Designing a nanobody against a Pseudomonas aeruginosa DUF4946 domain-containing protein

Target sequence: RASEASDVEQLGSRQLATKLGPGGEKEASIELLSLKMMEEESVEIDGQFQSVFDVVQSGYRKAGLGSRCTTPIRSNLGGLASLETHCRISQGNEVLLTQIVAMALGQRAMYSLVYTASPANSVVYRQSYLRTRASLVLR

Starting nanobody, numbered sequentially along the chain: QVQLVESGGGLVRTGGSLRLSCAASGSSFEPFLVKWYRQAPGLQREWIATIFIFGRTKYASSVEGRFTGSRENEETVYLYLNNLEPEDTAVYYCEVYLGPFMNQYWGQGTQVTVSS

The two are predicted to dock like this:
Amino acid sequence: RASEASDVEQLGSRQLATKLGPGGEKEASIELLSLKMMEEESVEIDGQFQSVFDVVQSGYRKAGLGSRCTTPIRSNLGGLASLETHCRISQGNEVLLTQIVAMALGQRAMYSLVYTASPANSVVYRQSYLRTRASLVLR
Amino acid sequence: QVQLVESGGGLVRTGGSLRLSCAASGSSFEPFLVKWYRQAPGLQREWIATIFIFGRTKYASSVEGRFTGSRENEETVYLYLNNLEPEDTAVYYCEVYLGPFMNQYWGQGTQVTVSS
């Protein structure tokens, strides 16, 4: 079983999914997204988090999936104050995936770090997510 | 923009097999999930299979045991159609959701015709 670490480029791009499993199958992923923001935008992290969250929830509904998430808590992502939530993604009564979603606002970008795993693998790779969250340097 | 292309359709006799492909133009193709649908003339579009990001699959009862979805590489998602019957004649479509925002895309469809 492999663990991962990544140095993430902060150019408004998407970075790295983690791959594990003795048969080569993917068991979890960690994804960093950065989106450039206009400097003049008056943006509060709570409102921005909710706006992004609503878009993602709409996508899950279109896909025929449900998503139930915890009330966001304050945390730290790459040195920035962040909001973090834990979600269970289901179809009917069956939970298919779990996610941890962290979001932070930098000076010129919004960052989101997303950990996705099957329920069986959720705990297995959580330390890789925590190390990634702590090791990033975001501005 | 992402454009999806289905391929692999064609004419086959009853009992035959086909492999359908769903692929995207552009850079890497790692969909969060892929759904397959089919639509016969005059009928409503029918969901038939879902292939999830980590290989989990689900099937409509009408095709379970005969059709198999697969993610064999990072470029293409497949649907294997086995033991085809004339009632499987339809245009087959893939619907793709790409993360992290769950953006939705549809392919143009590929025709499957099963002769008696």
């Amino acid at each position: 079983r492999a663990s991962e670490a990544s140095d993430v480029e902060q150019l408004g791009s998407r970075q790295l999914a983690t791959k594990l499993g003795p048969g080569g199958e993917k068991e979890a992923s960690i994804e960093l997204l950065s989106l450039k923001m206009m400097e003049e935008e008056s943006v509060e992290i709570d409102g921005q988090f909710q706006s992004v969250f609503d878009v993602v929830q709409s996508g899950y509904r279109k896909a025929g999936l449900g998503s139930r998430c915890t009330t966001p808590i304050r945390s730290n992502l790459g040195g920035l104050a962040s909001l973090e939530t834990h979600c269970r993604i289901s179809q009917g009564n069956e939970v298919l995936l779990t996610q941890i979603v962290a979001m932070a606002l930098g000076q010129r970008a919004m960052y989101s770090l997303v950990y996705t795993a099957s329920p069986a693998n959720s705990v297995v790779y959580r330390q890789s997510y925590l190390r990634t969250r702590a090791s990033l340097v975001l501005r | 923009q992402v454009q999806l292309v289905e391929s692999g359709g064609g004419l086959v006799r009853t009992g035959g097999s086909l492999r359908l492909s769903c692929a995207a133009s552009g850079s890497s193709f790692e969909p969060f999930l892929v759904k397959w649908y089919r639509q016969a003339p005059g009928l409503q579009r029918e969901w038939i299979a879902t292939i999830f990001i980590f290989g989990r699959t689900k099937y409509a009862s009408s095709v379970e045991g005969r059709f198999t979805g697969s993610r064999e590489n990072e470029e293409t998602v497949y649907l294997y159609l086995n033991n085809l019957e004339p009632e499987d004649t339809a245009v087959y479509y893939c619907e793709v959701y790409l993360g992290p925002f769950m953006n939705q895309y549809w392919g143009q469809g590929t025709q499957v015709t099963v002769s008696s």

All structures and outcomes here are computed from models of the binding interface, not measured.

Variant 1. Say we mutate the binder's Lys35 to Arg, Phe52 to Asp and Phe54 to Tyr. In CDR1, Lys35 hydrogen-bonds to the backbone of target Ala63; in CDR2, Phe52 touches target Leu65 and Leu96, and Phe54 lies against target Lys26, Glu27, Ala28, Leu97, Thr116 and Ala117. Gain, loss or no real change in binding? Prediction: A large loss, so the starting design remains the current lead. No reliable bound arrangement emerges. Placing charged Asp52 beside leucines may be costly, but its effect is not isolated.

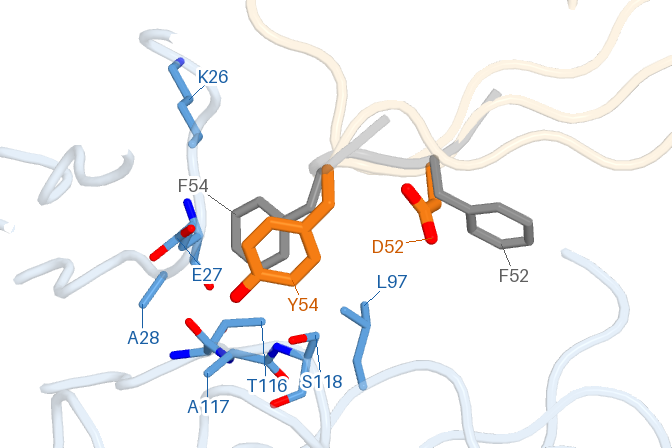
Phe54 to Tyr and Phe52 to Asp, overlaid on the starting pose near target Lys26, Leu97 and Thr116, with old side chains gray, new ones orange and target residues blue. These views use one predicted model apiece and draw its polar contacts as dashes; the description keeps to bonds found in a majority of the models.

Variant 2. True or false: mutating Arg56 to Asn in CDR2, where arginine forms a salt bridge with target Glu94, would cost some binding. Prediction: False; binding is retained, and the current lead stays. Asn56 only grazes target Leu96, suggesting that the salt bridge is dispensable.

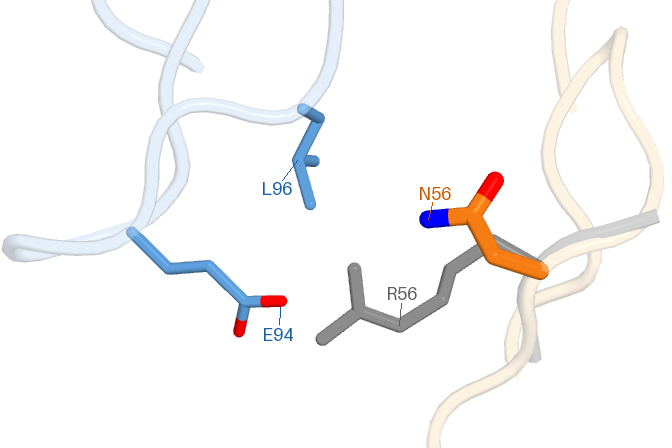
Arg56 to Asn, with target Glu94 and Leu96.

Variant 3. Suppose the current lead acquires Ser28 to Ile and Phe32 to Leu in CDR1, plus Asn103 to Leu in CDR3. Only Phe32 has steady partners, target Tyr60 and Leu97. Which way would binding move? Prediction: Upward, most likely, and all three mutations carry forward. Ile28 meets target Ala5, Ser6, Arg14 and Leu16, and its backbone hydrogen-bonds to that arginine. Leu32 keeps target Tyr60, while Leu103 finds no stable partner. The new patch around Ile28 is a plausible contributor, though the mutations are not tested separately.

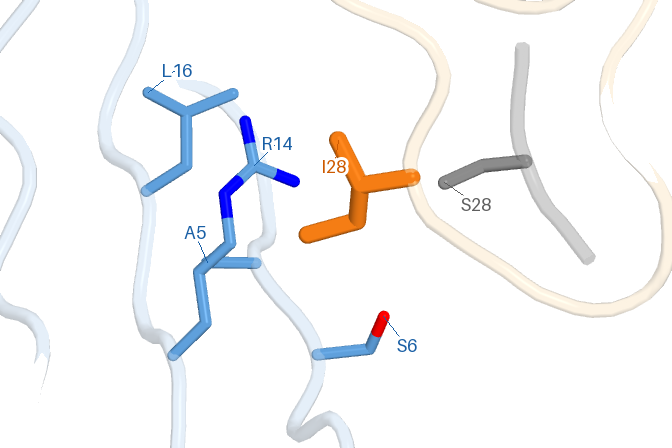
Ser28 to Ile, with target Ala5, Ser6, Arg14 and Leu16.

Variant 4. In CDR2, Lys58 touches target Gln91 and pairs with the charge of target Glu94. How would you rate Lys58 to Tyr for binding? Prediction: Neutral, most likely, and it is not kept. Tyr58 hydrogen-bonds to target Glu94, so one polar interaction may stand in for another.

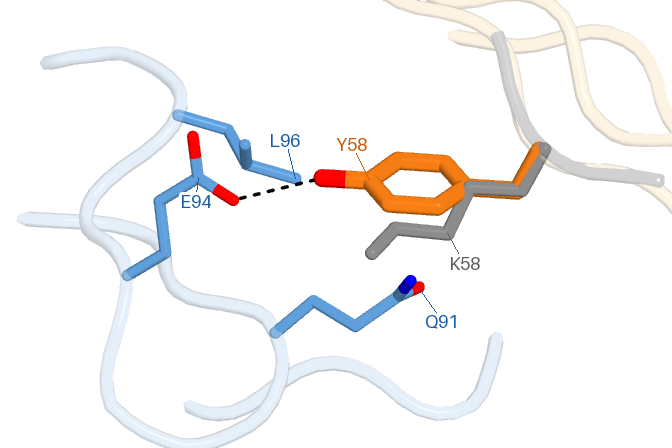
Lys58 to Tyr, with target Gln91, Glu94 and Leu96.

Variant 5. Would Ser27 to Arg, Phe54 to Leu, Tyr97 to Phe and Pro100 to Glu help or hurt? Ser27 in CDR1 brushes target Val8, and Phe54 covers the patch around target Leu97. In CDR3, Tyr97 touches target Lys62 and Ala63, and Pro100 touches target Leu33. Prediction: Hurt, badly, and the set is dropped. Arg27 sits near target Arg14 and Glu100 near target Glu31, so like charges probably repel. Leu54 also loses target Thr116 and Ser118, and Phe97 gives up a hydrogen bond.

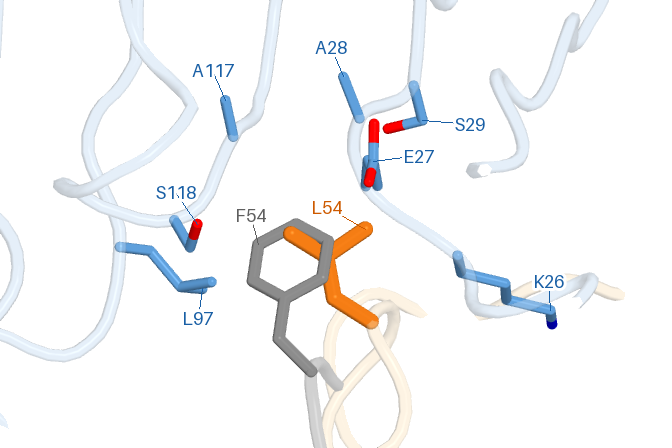
Phe54 to Leu, with target Lys26, Glu27, Ala28, Leu97 and Ala117.

Variant 6. Consider Ile28 to Leu, Leu32 to Lys, Tyr97 to Gln and Gly99 to Ser. The old residues respectively touch the target around Arg14, at Tyr60, at Lys62 and Ala63, and faintly at Glu31. Would you expect the binder's hold to loosen? Prediction: Yes, greatly, and none is kept. The variant cannot be placed confidently on the target. Burying a charge at position 32 or losing the ring at 97 could contribute.

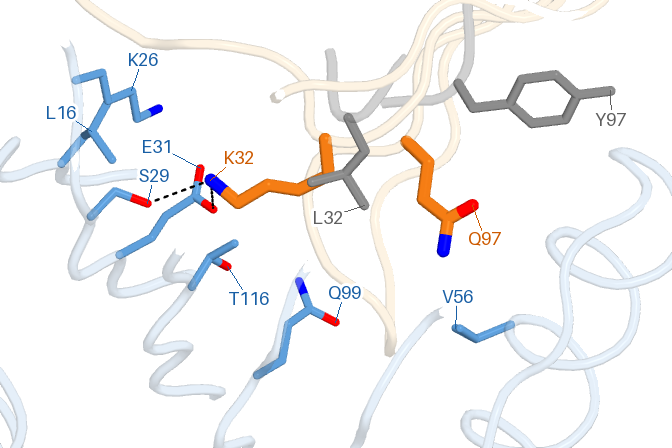
Leu32 to Lys and Tyr97 to Gln, with target residues including Glu31, Val56 and Gln99.

Variant 7. Say we introduce Glu30 to Asp, Leu33 to Phe, Phe52 to Leu and Tyr97 to Thr. In CDR1, Glu30 forms a salt bridge with target Lys26, and Leu33 touches target Ala63. Phe52 meets target Leu96, and Tyr97 meets target Lys62 and Ala63. Gain, loss or no real change? Prediction: Loss, so the current lead stands. Asp30 keeps the bridge, Phe33 adds target Tyr60 and Leu65, and Leu52 switches to target Leu65. Thr97 has no lasting contact, and binder Lys35 loses its hydrogen bond, which together may outweigh the additions.

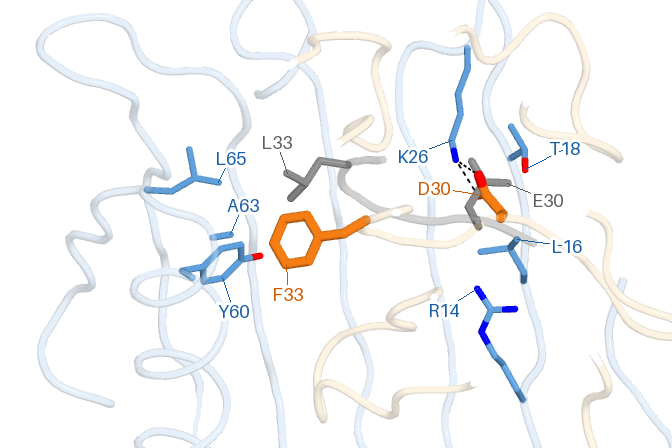
Glu30 to Asp and Leu33 to Phe, with target Arg14, Lys26, Tyr60, Ala63 and Leu65.

Variant 8. True or false: Tyr97 to Phe alone, where tyrosine hydrogen-bonds to the backbone of target Lys62, would cost some binding. Prediction: False; binding is retained, though the mutation is not adopted. Phe97 rests against target Gly59, Lys62 and Ala63 without that bond, suggesting that the ring matters more than the hydroxyl.

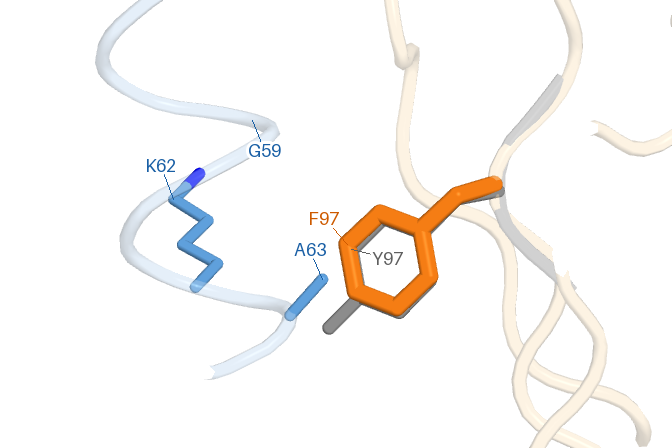
Tyr97 to Phe, with target Gly59, Lys62 and Ala63.

Variant 9. If the current lead acquires Pro100 to Phe in CDR3, where proline touches only target Leu33, which way would binding move? Prediction: Upward, most likely, and this becomes the current lead. Phe100 keeps that contact and reaches target Val52, Phe53, Val56, Val101 and Val114. The ring appears to fill a hydrophobic pocket between helix and strands that proline leaves largely empty.

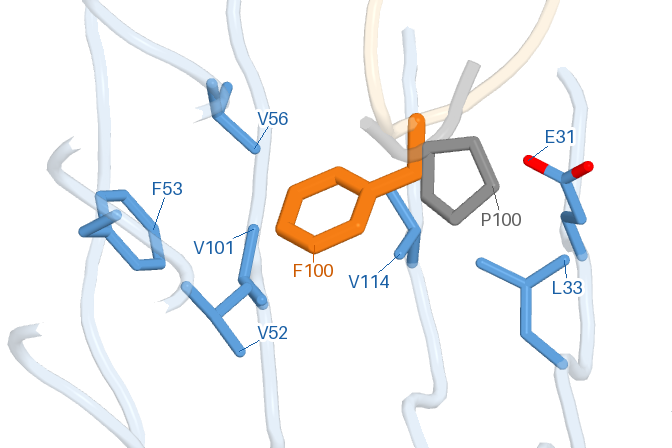
Pro100 to Phe, with target Leu33, Val52, Phe53, Val56, Val101 and Val114.

Variant 10. How would you rate Phe52 to Leu, Arg56 to Ile, Met102 to Leu and Gln104 to His together? Phe52 touches target Leu65 and Leu96, and Arg56 pairs with target Glu94. In CDR3, Met102 lies on target Gly59 and Tyr60, and Gln104 skims target Lys62. Prediction: Harmful, most likely, and the set is dropped. Leu52 and Ile56 both meet target Leu96, Leu102 adds target Val56, and His104 has no steady partner. The binder shifts, and its Lys58 and Tyr97 lose hydrogen bonds, but the contacts do not single out a cause.

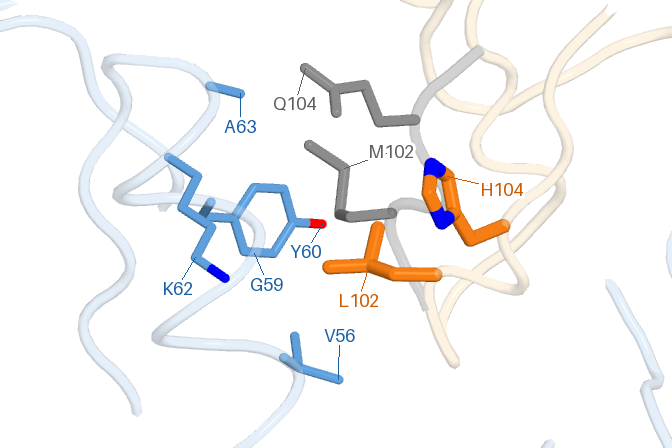
Met102 to Leu and Gln104 to His, with target Val56, Gly59, Tyr60 and Lys62.

Variant 11. With Phe100 in place, binder Tyr97 still hydrogen-bonds to the backbone of target Lys62. Would Tyr97 to Phe now help or hurt? Prediction: Neither, really, and the current lead is unchanged. Phe97 stays against target Lys62 and Ala63, again implying that the hydroxyl adds little.

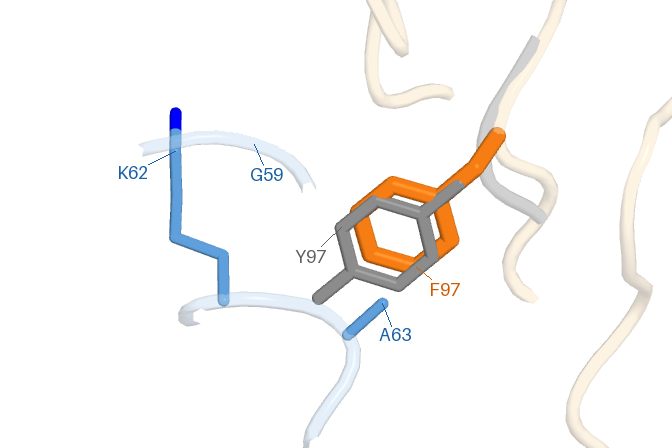
Tyr97 to Phe, beside target Gly59, Lys62 and Ala63.

Variant 12. Would you expect Tyr97 to Val, at the same contact with target Lys62 and Ala63, to loosen the hold? Prediction: Yes, greatly, so tyrosine stays. The model finds no dependable binding pose. Short, branched valine probably cannot cover the helix end as an aromatic ring does, which also fits the losses in variants carrying Gln97 or Thr97.

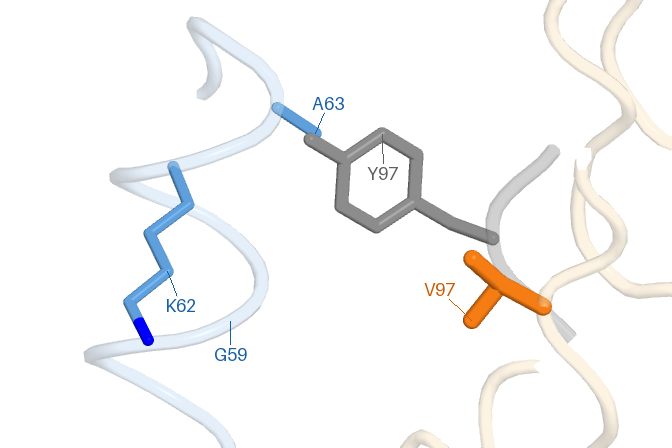
Tyr97 to Val, with target Gly59, Lys62 and Ala63.

Variant 13. Say we mutate Phe100 to Trp, in the pocket lined by target Leu33, Phe53 and several valines. Gain, loss or no real change? Prediction: Loss, so phenylalanine stays. Trp100 keeps the valines, adds target Ser112 and makes a backbone hydrogen bond to target Glu31, but loses target Leu33 and Phe53. The larger ring may fit the pocket less snugly.

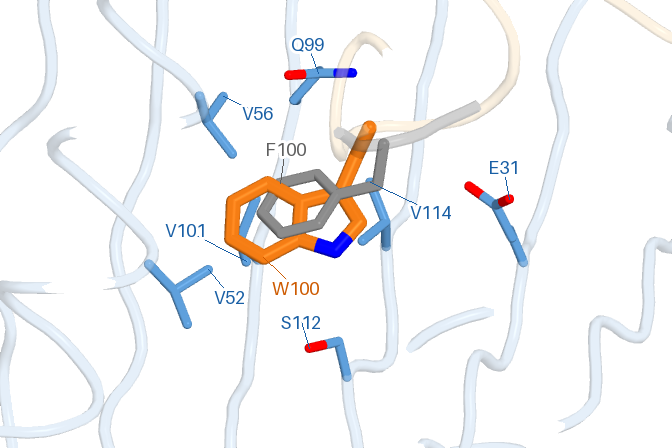
Phe100 to Trp, with target Glu31, Val52, Val56, Val101, Ser112 and Val114.

Variant 14. True or false: Glu30 to Gly in CDR1, where glutamate touches target Leu16 and forms a salt bridge with target Lys26, would cost some binding. Prediction: False; it gains binding and is carried forward. Gly30 merely brushes target Arg14, but binder Val2 now touches target Glu9, and Ile28 gains a backbone hydrogen bond to that glutamate and contact with target Gly12. Glycine's flexibility may let the loop settle more favorably.

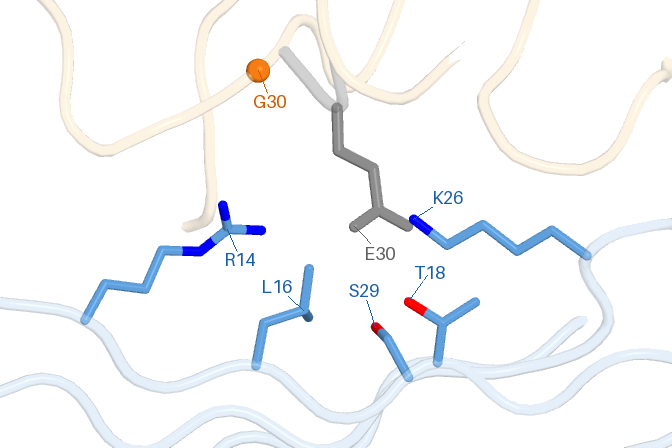
Glu30 to Gly, with target Arg14, Leu16 and Lys26.

Variant 15. Suppose the current lead acquires Gly26 to Ile, Gly30 to Asp and Phe52 to Trp. The CDR1 glycines lightly touch target Glu9 and Arg14, respectively, while Phe52 meets target Leu65 and Leu96. Which way would binding move? Prediction: Sharply downward, most likely, and none is kept. Ile26 has no stable partner, Asp30 pairs with target Lys26, and Trp52 adds target Leu97. The binder shifts, and its Val2, Ser27 and Ile28 lose interactions with target Glu9. A stiffer loop or the bulkier ring could be responsible.

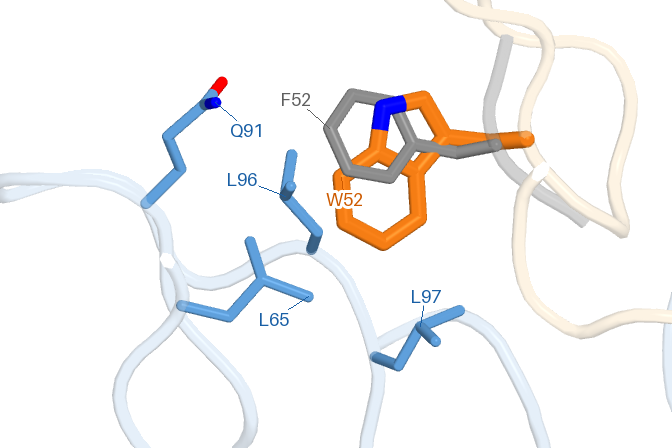
Phe52 to Trp, with target Leu65, Gln91, Leu96 and Leu97.

Variant 16. How would you rate Phe52 to Ile, Arg56 to Ile, Tyr97 to Phe and Met102 to Leu? The old residues respectively meet the target at Leu65 and Leu96, at Glu94, at Lys62 and Ala63, and at Gly59 and Tyr60. Prediction: Beneficial, most likely, and all four are kept. Binder Ile52, Ile53 and Ile56 gather on target Leu97, Phe97 preserves the ring contacts, and Leu102 adds target Val56. Better hydrophobic packing is a plausible reason. However, Ile56 and Leu102 also appear in the unsuccessful variant 10, so the combination seems to matter.

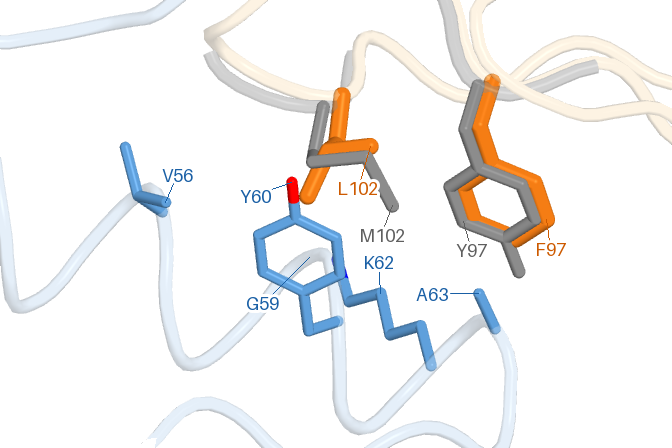
Tyr97 to Phe and Met102 to Leu, with target Val56, Gly59, Tyr60, Lys62 and Ala63.

The best design overall is variant 16, predicted to bind far better than the start: QVQLVESGGGLVRTGGSLRLSCAASGSIFGPLLVKWYRQAPGLQREWIATIIIFGITKYASSVEGRFTGSRENEETVYLYLNNLEPEDTAVYYCEVFLGFFLLQYWGQGTQVTVSS

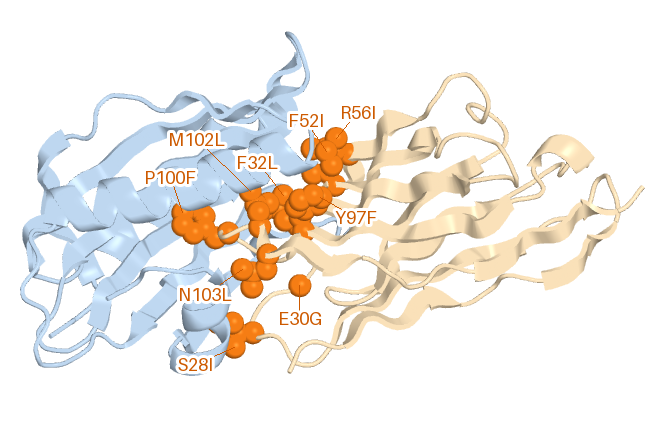
The final complex, with the target pale blue, the binder pale orange and side chains that differ from the start as orange spheres.

What does this target want from a binder? The predictions favor a largely hydrophobic surface with closely fitted side chains. In CDR3, that means phenylalanine at 100 for the valine-rich pocket and either tyrosine or phenylalanine at 97 against target Lys62 and Ala63, with Phe101 and Leu102 extending the contact. In CDR2, the best design keeps Phe54 on the target's strands and clusters isoleucines around target Leu97, though these choices are not tested singly. In CDR1, the predictions favor Gly30 in a loop where Ser27 and Ile28 hydrogen-bond to target Glu9.

The salt bridges from binder positions 30 and 56 appear expendable. The predictions argue against valine at 97 and tryptophan at 100. Less directly, they also argue against other nonaromatic residues at 97, charges on hydrophobic patches, and like charges beside target Arg14 or Glu31.